The target is a polyketide cyclase / dehydrase and lipid transport protein from an unclassified Streptomyces, or possibly one domain of it.

Target sequence: MQLTMSRLSVPSRTPLPEGLDAELREAGVFWDAVRVPGDSGERVLAVLDDDCGAVIRDACNRTVYFMVRPGAADAWRFPVEARVRVLGTGCYVVVPPPHCDRWAAVFWARPVVNGRVLTRSRRLHAVIQNVVAGASAR

Starting binder sequence: MSEEILEKLFEKFPELRELFEQYDEIISSGKGVSESDLKKLERDFETFKQAIENSDPEEINQHILFFRKKLEKLQ

This is the structural model for those sequences.
């Protein structure tokens, strides 16, 4: 497929920003994002502990974004009230720089360690399902 | 993005209308902003428009805050 040279349509060449500033990056190229809000998102993060890739925290909206292989979460289904959202092609996420400013509204809850950006999709899926099922029972 | 969809977004997010107006003012005047910064802002605005078209309310809030910060850096 040939991309027309439009500055707005050109895919990013790297999975994450390499400069000093956060960037608005399109999902579906190097990763899809899975947004898990509120206490559920923090609980998923705690259950995964170090067994995850990079994780973005949006402090202002109180949500976290996990990154998975593109397409891996397309068939995932959760209760509507859980407000889990899978962001693929056409969706955008604010992604912090590698050495992000701790005063930023969006920063790394889990930084990239040893080049690991992605969280294993089956593991993430199972953890989210357990956390949101437990929240509904409460 | 159709004008109808955009007006519905402005109704839900009054801050978005303010951002579009601020952007238009900066681009129209060009005062105190380099040519390269204006070109970068135009690219960022087009990306921002693409992003909000496919976003739900929580993502739109994130994108508004992000783009507002870009505009503030130029003033």
């Amino acid at each position: 497929m040939q991309l027309t040279m439009s500055r707005l349509s050109v895919p990013s060449r790297t999975p994450l920003p390499e400069g000093l500033d956060a960037e608005l990056r399109e999902a579906g190229v190097f990763w899809d994002a899975v947004r898990v809000p509120g206490d559920s998102g923090e609980r998923v993060l705690a259950v995964l502990d170090d067994d995850c890739g990079a994780v973005i925290r949006d402090a202002c909206n109180r949500t976290v974004y996990f990154m998975v292989r593109p397409g891996a979460a397309d068939a995932w289904r959760f209760p509507v009230e859980a407000r889990v959202r899978v962001l693929g092609t056409g969706c955008y996420v604010v992604v912090p720089p590698p050495h992000c400013d701790r005063w930023a509204a969006v920063f790394w809850a889990r930084p990239v360690v040893n080049g690991r950006v992605l969280t294993r999709s089956r593991r993430l899926h199972a953890v989210i399902q357990n956390v949101v099922a437990g929240a509904s029972a409460r | 993005m159709s004008e109808e969809i955009l007006e519905k977004l402005f109704e839900k997010f009054p801050e978005l209308r303010e951002l579009f107006e601020q952007y238009d003012e900066i681009i129209s005047s060009g005062k105190g902003v380099s040519e390269s910064d204006l070109k970068k802002l135009e690219r960022d605005f087009e990306t921002f428009k693409q992003a909000i078209e496919n976003s739900d309310p929580e993502e739109i809030n994130q994108h508004i805050l992000f783009f507002r910060k870009k505009l503030e850096k130029l003033q």

All structures and binding outcomes here are computed estimates, and none has been measured.

What comes of changing the binder's glutamine 62 to threonine? In helix 4, Gln62 hydrogen-bonds to the target's Asp58 and to the backbone of Val94, which it also rests against.

The variant is a better predicted binder and becomes the working design. Thr62 gives up the backbone bond but hydrogen-bonds to the target's Asp58 and Asn61 and packs against Asp58 and Val94. A compact side chain with both a hydroxyl and a methyl group probably suits this partly polar, partly greasy spot.

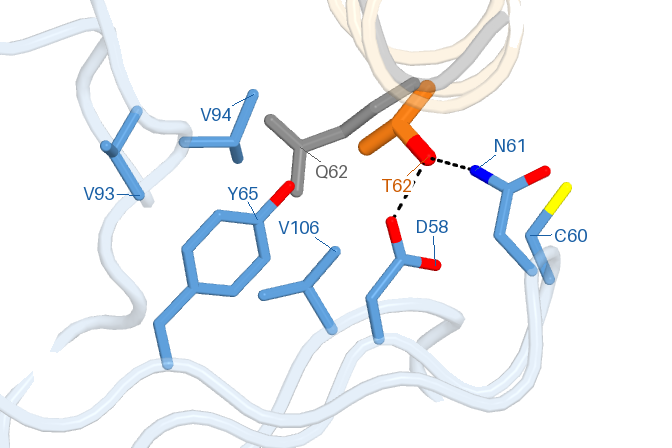
Glutamine 62 to threonine near the target's Asp58, Asn61 and Val94, with the old side chain gray, the new one orange and target residues blue. Only one of the repeated predictions is pictured each time, with dashes for its possible hydrogen bonds; the description keeps to bonds found in a majority of the models.

How does phenylalanine 66 to tryptophan fare? Also in helix 4, Phe66 lies across the target's Ala22, Glu23, Leu24 and Val94.

Predicted binding is stronger, and the edit is kept. Trp66 covers the same residues and adds a hydrogen bond to the target's Ala22 backbone. The likely advantage is that its ring offers a donor NH as well as a broad hydrophobic face.

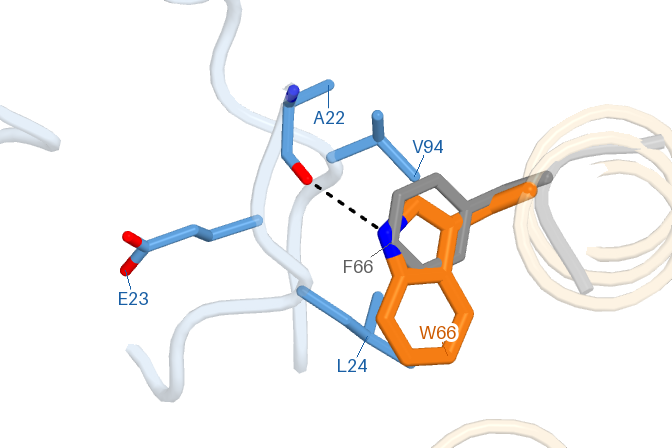
Phenylalanine 66 to tryptophan beside the target's Ala22, Glu23, Leu24 and Val94.

What if glutamate 59 to tryptophan is paired with histidine 63 to phenylalanine? Glu59, in the loop before helix 4, forms salt bridges with the target's Arg35 and Arg85. His63, in that helix, touches the target's Leu24 and hydrogen-bonds to the Tyr92 backbone.

The prediction is about level, so the working design stays. Trp59 packs on the target's Arg35, Asn61 and Thr63, and Phe63 on Leu24, Tyr92 and Val94. New packing may offset the lost polar bonds, though the two edits cannot be judged separately.

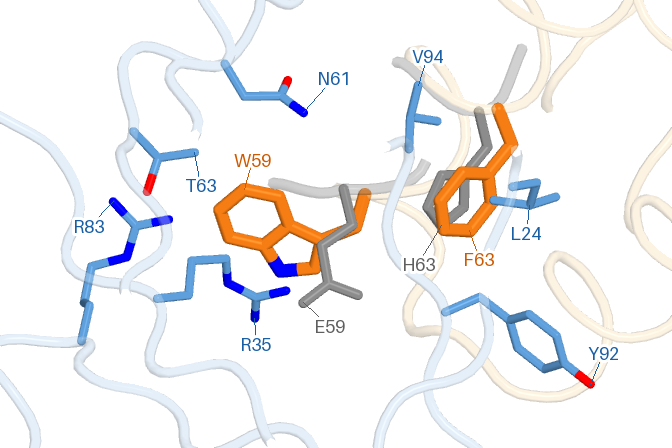
Glutamate 59 to tryptophan and histidine 63 to phenylalanine among the target's Leu24, Arg35, Asn61, Tyr92 and Val94.

And glutamate 59 to lysine, which reverses the charge facing the target's Arg35 and Arg85?

This is a far poorer predicted binder and is dropped. No reliable bound arrangement emerges, so its contacts are unknown. Repulsion between the lysine and the two arginines is a plausible cause.

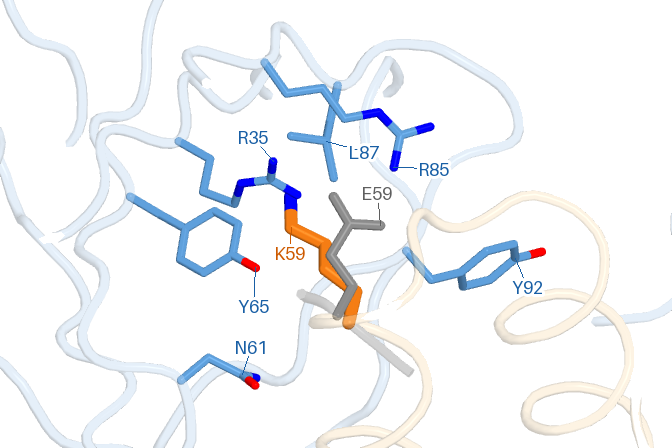
Glutamate 59 to lysine, overlaid on the earlier design's pose near the target's Arg35 and Arg85.

Where does glutamate 58 to glutamine lead when combined with glutamate 59 to tryptophan? Both loop glutamates pair with the target's Arg35, while Glu58 also reaches Arg83 and Glu59 reaches Arg85.

The variant comes out behind in the prediction and is set aside. The binder shifts, Gln58 only grazes the target's Asn61, and Trp59 again lies on Arg35, Asn61 and Thr63. Since Trp59 was tolerated in another pairing, removing both negative charges at once may be the problem.

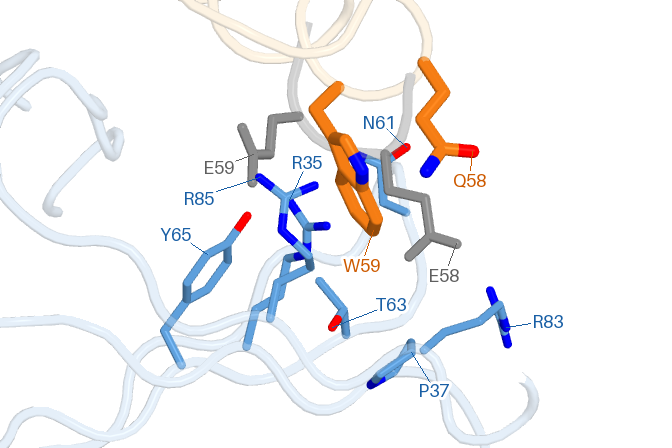
Glutamate 58 to glutamine and glutamate 59 to tryptophan near the target's Arg35, Asn61, Arg83 and Arg85.

What is the effect of glutamine 50 to isoleucine? From helix 3, Gln50 leans on the target's Tyr92 and hydrogen-bonds to it.

Predicted binding is weaker, and Gln50 stays. Ile50 retains the packing without the hydrogen bond. The site may prefer a long, flexible side chain with a polar tip to a branched hydrocarbon.

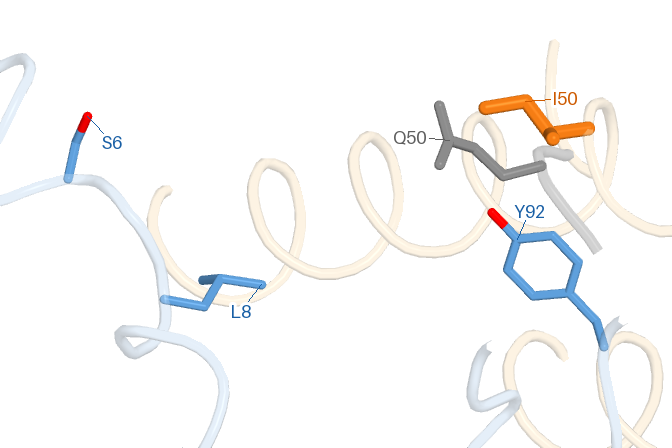
Glutamine 50 to isoleucine beside the target's Ser6, Leu8 and Tyr92.

How does histidine 63 to arginine compare? The histidine sits against the target's Leu24 and bonds to the Tyr92 backbone.

The variant is inferior by the score and is not kept. Arg63 makes both of those contacts, but the neighboring binder residue Thr62 loses its hold on the target's Asp58. The longer, charged side chain may unsettle the fit around it.

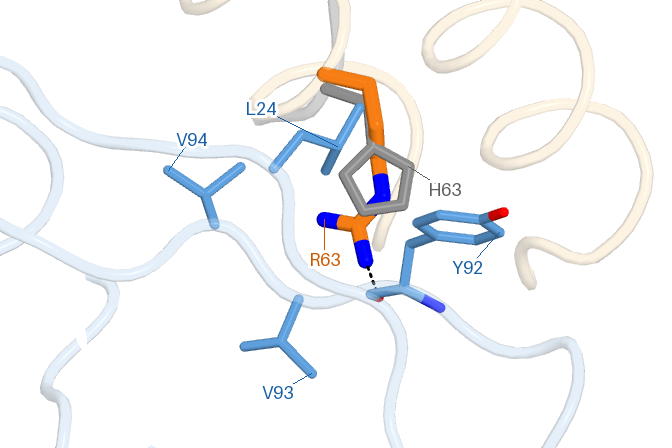
Histidine 63 to arginine near the target's Leu24, Tyr92 and Val94.

What about lysine 73 to arginine? Near the end of helix 4, Lys73 forms a salt bridge with the target's Asp21.

Predicted binding is essentially unchanged, and the lysine remains. Arg73 keeps the bridge and adds some packing on the same aspartate, suggesting that either positive side chain serves.

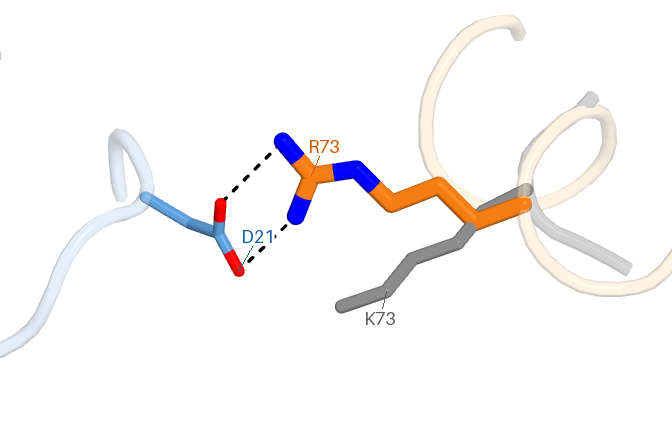
Lysine 73 to arginine next to the target's Asp21.

How does the design respond to histidine 63 to tryptophan, which puts a larger ring where His63 meets the target's Leu24 and Tyr92 backbone?

It comes out behind in the prediction, so His63 stays. Trp63 packs on the target's Leu24 and Tyr92 without the backbone bond, and the binder's Asn54 loses contacts with the target's Arg85 and Gly90. Similar losses accompanied Phe63 in a variant that held level, so they do not fully explain this result. Extra bulk may contribute.

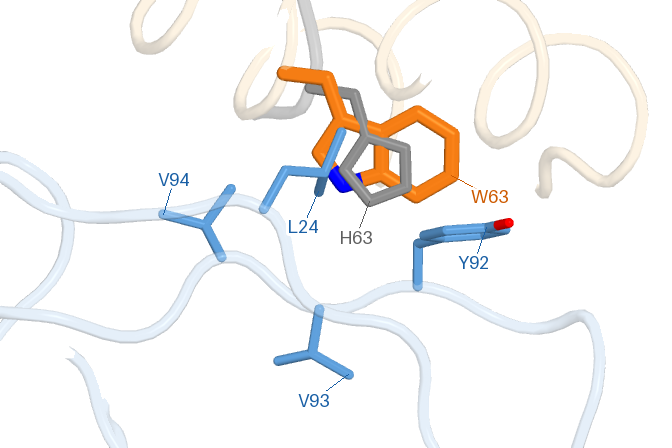
Histidine 63 to tryptophan near the target's Leu24, Tyr92 and Val94.

What follows from alanine 51 to valine? In helix 3, the methyl group of Ala51 nestles against the target's Leu24 and Tyr92.

Predicted binding is much weaker, and the edit is discarded. Val51 touches the same pair, but the binder's Gln50 loses contact with the target's Tyr92, and its Asn54 loses a backbone hydrogen bond with the target's Arg85. Two extra methyl groups probably wedge the helix away.

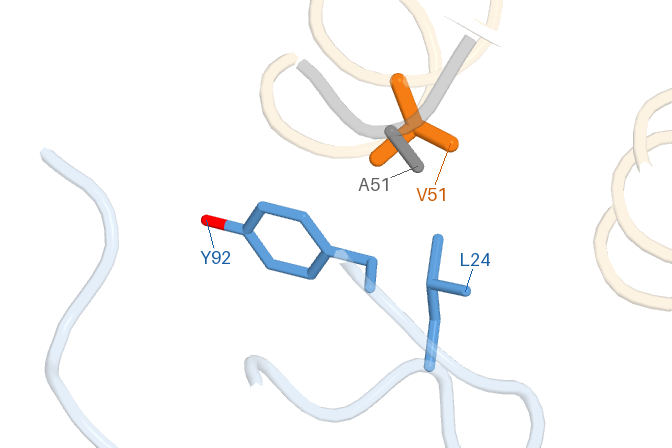
Alanine 51 to valine against the target's Leu24 and Tyr92.

How does alanine 51 to glutamate do at that same contact with the target's Leu24 and Tyr92?

It is far inferior by the score and is also discarded. The model cannot place the binder with confidence. Glutamate likely adds both crowding and the cost of burying a charge.

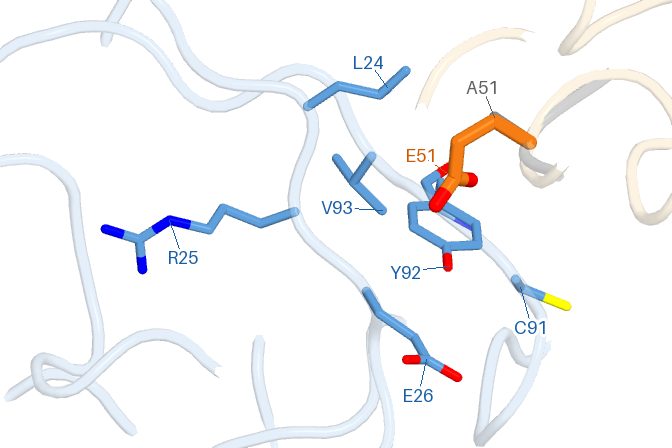
Alanine 51 to glutamate, overlaid on the earlier design's pose near the target's Leu24, Arg25 and Tyr92.

And alanine 51 to lysine, which offers the target's Leu24 and Tyr92 a positive side chain in place of the methyl?

The variant falls far behind in the prediction, again with no dependable docked position, and Ala51 stays. Because a hydrophobic residue and both charges all fare badly, lack of room is the simplest explanation.

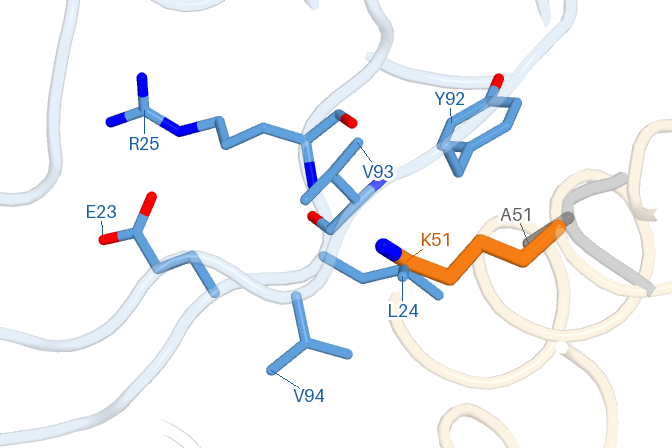
Alanine 51 to lysine, overlaid on the earlier design's pose near the target's Glu23, Leu24 and Tyr92.

What does glutamine 50 to phenylalanine do, replacing the amide that bonds to the target's Tyr92 with an aromatic ring?

The result is a much poorer predicted binder, which is not carried forward. Phe50 packs on that tyrosine with no hydrogen bond, and the binder's Asn54 loses its contacts with the target's Gly90. A rigid, bulky ring may disturb how the end of helix 3 sits.

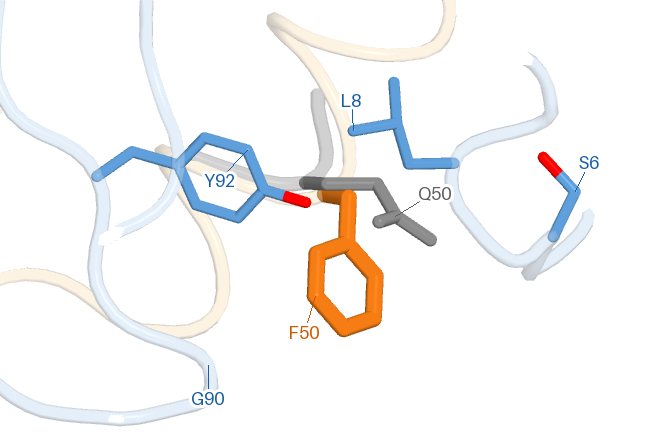
Glutamine 50 to phenylalanine near the target's Leu8, Gly90 and Tyr92.

What happens with glutamine 50 to lysine together with serine 55 to alanine? Gln50 packs and hydrogen-bonds with the target's Tyr92, while Ser55, in the loop, just brushes the target's Arg85.

The pair comes out ahead in the prediction and becomes the working design. Lys50 lies along the target's Tyr92 without a hydrogen bond, so that bond appears dispensable, and Ala55 is as marginal a contact as the serine. The contacts do not explain the gain, and neither edit can be credited alone.

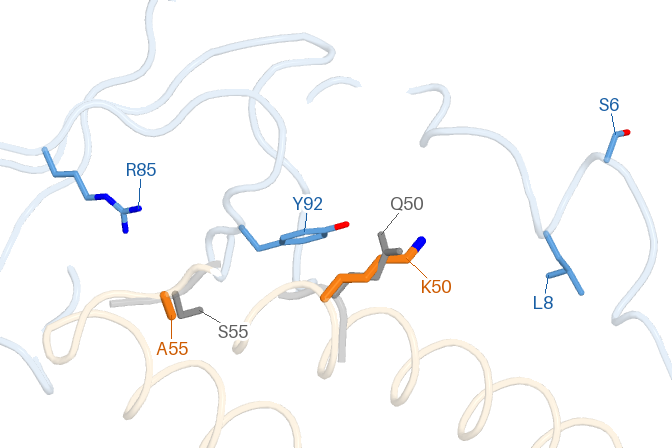
Glutamine 50 to lysine and serine 55 to alanine near the target's Leu8, Arg85 and Tyr92.

Does glutamate 58 to aspartate make a difference? Glu58 forms salt bridges with the target's Arg35 and Arg83 and a backbone hydrogen bond with its Asn61.

The two designs are about even by the score, and the glutamate stays. Asp58 in the binder preserves these contacts, although the binder's Asp56 loses its bridge to the target's Arg85. Charge seems to matter more here than length.

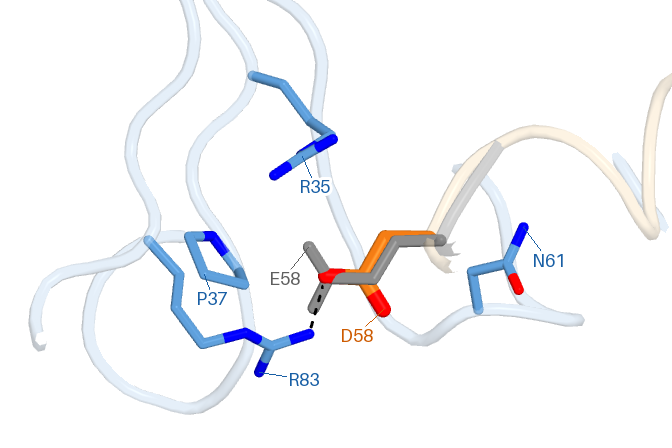
Glutamate 58 to aspartate near the target's Arg35, Asn61 and Arg83.

What of valine 33 to isoleucine, in a binder loop that makes no consistent contact with the target?

Predicted binding hardly moves, and the edit is left out. Ile33 makes no lasting contact either, which is probably why the added carbon matters so little.

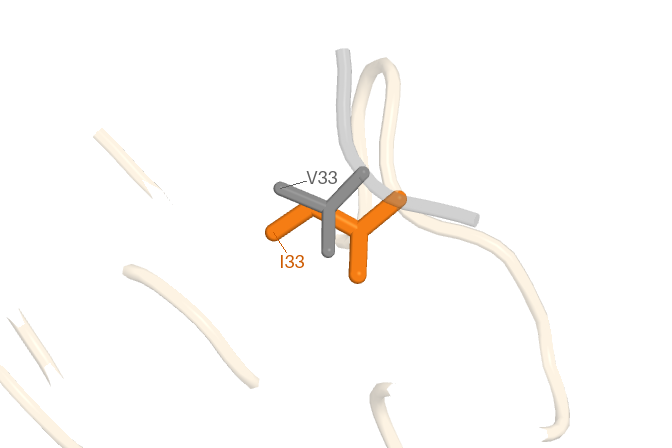
Valine 33 to isoleucine, with no target residue near enough to be drawn.

The best design overall carries glutamine 50 to lysine, serine 55 to alanine, glutamine 62 to threonine and phenylalanine 66 to tryptophan. It is a far better predicted binder than the start, with a confidently modelled interface.

Final binder sequence: MSEEILEKLFEKFPELRELFEQYDEIISSGKGVSESDLKKLERDFETFKKAIENADPEEINTHILWFRKKLEKLQ

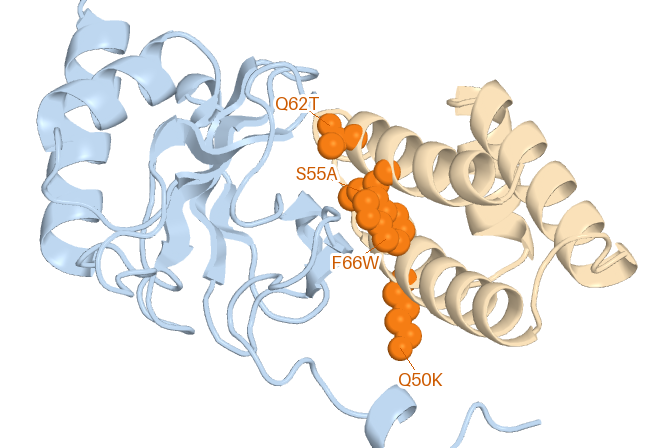
The whole final complex, with the target pale blue, the binder pale orange and the side chains that differ from the start as orange spheres.

The predictions favor a binder that fits closely over the target's Leu24, Tyr92 and Val94. In the binder, that means a tiny alanine at 51, histidine rather than arginine or tryptophan at 63, and tryptophan at 66, where it both packs and bonds to the target's Ala22 backbone. Threonine is preferred at binder position 62, facing the target's Asp58 and Asn61. Position 50 does best with a flexible, polar-tipped side chain along the target's Tyr92, namely glutamine or, alongside Ala55, lysine.

They also favor complementary charges: an acidic loop of Asp56, Glu58 (or aspartate) and Glu59 against the target's Arg35, Arg83 and Arg85, and lysine or arginine at binder position 73 for the target's Asp21. The choices to avoid in the binder, by these predictions, are larger residues at 51, isoleucine or phenylalanine at 50, a positive charge at 59, and removing the charges at 58 and 59 together.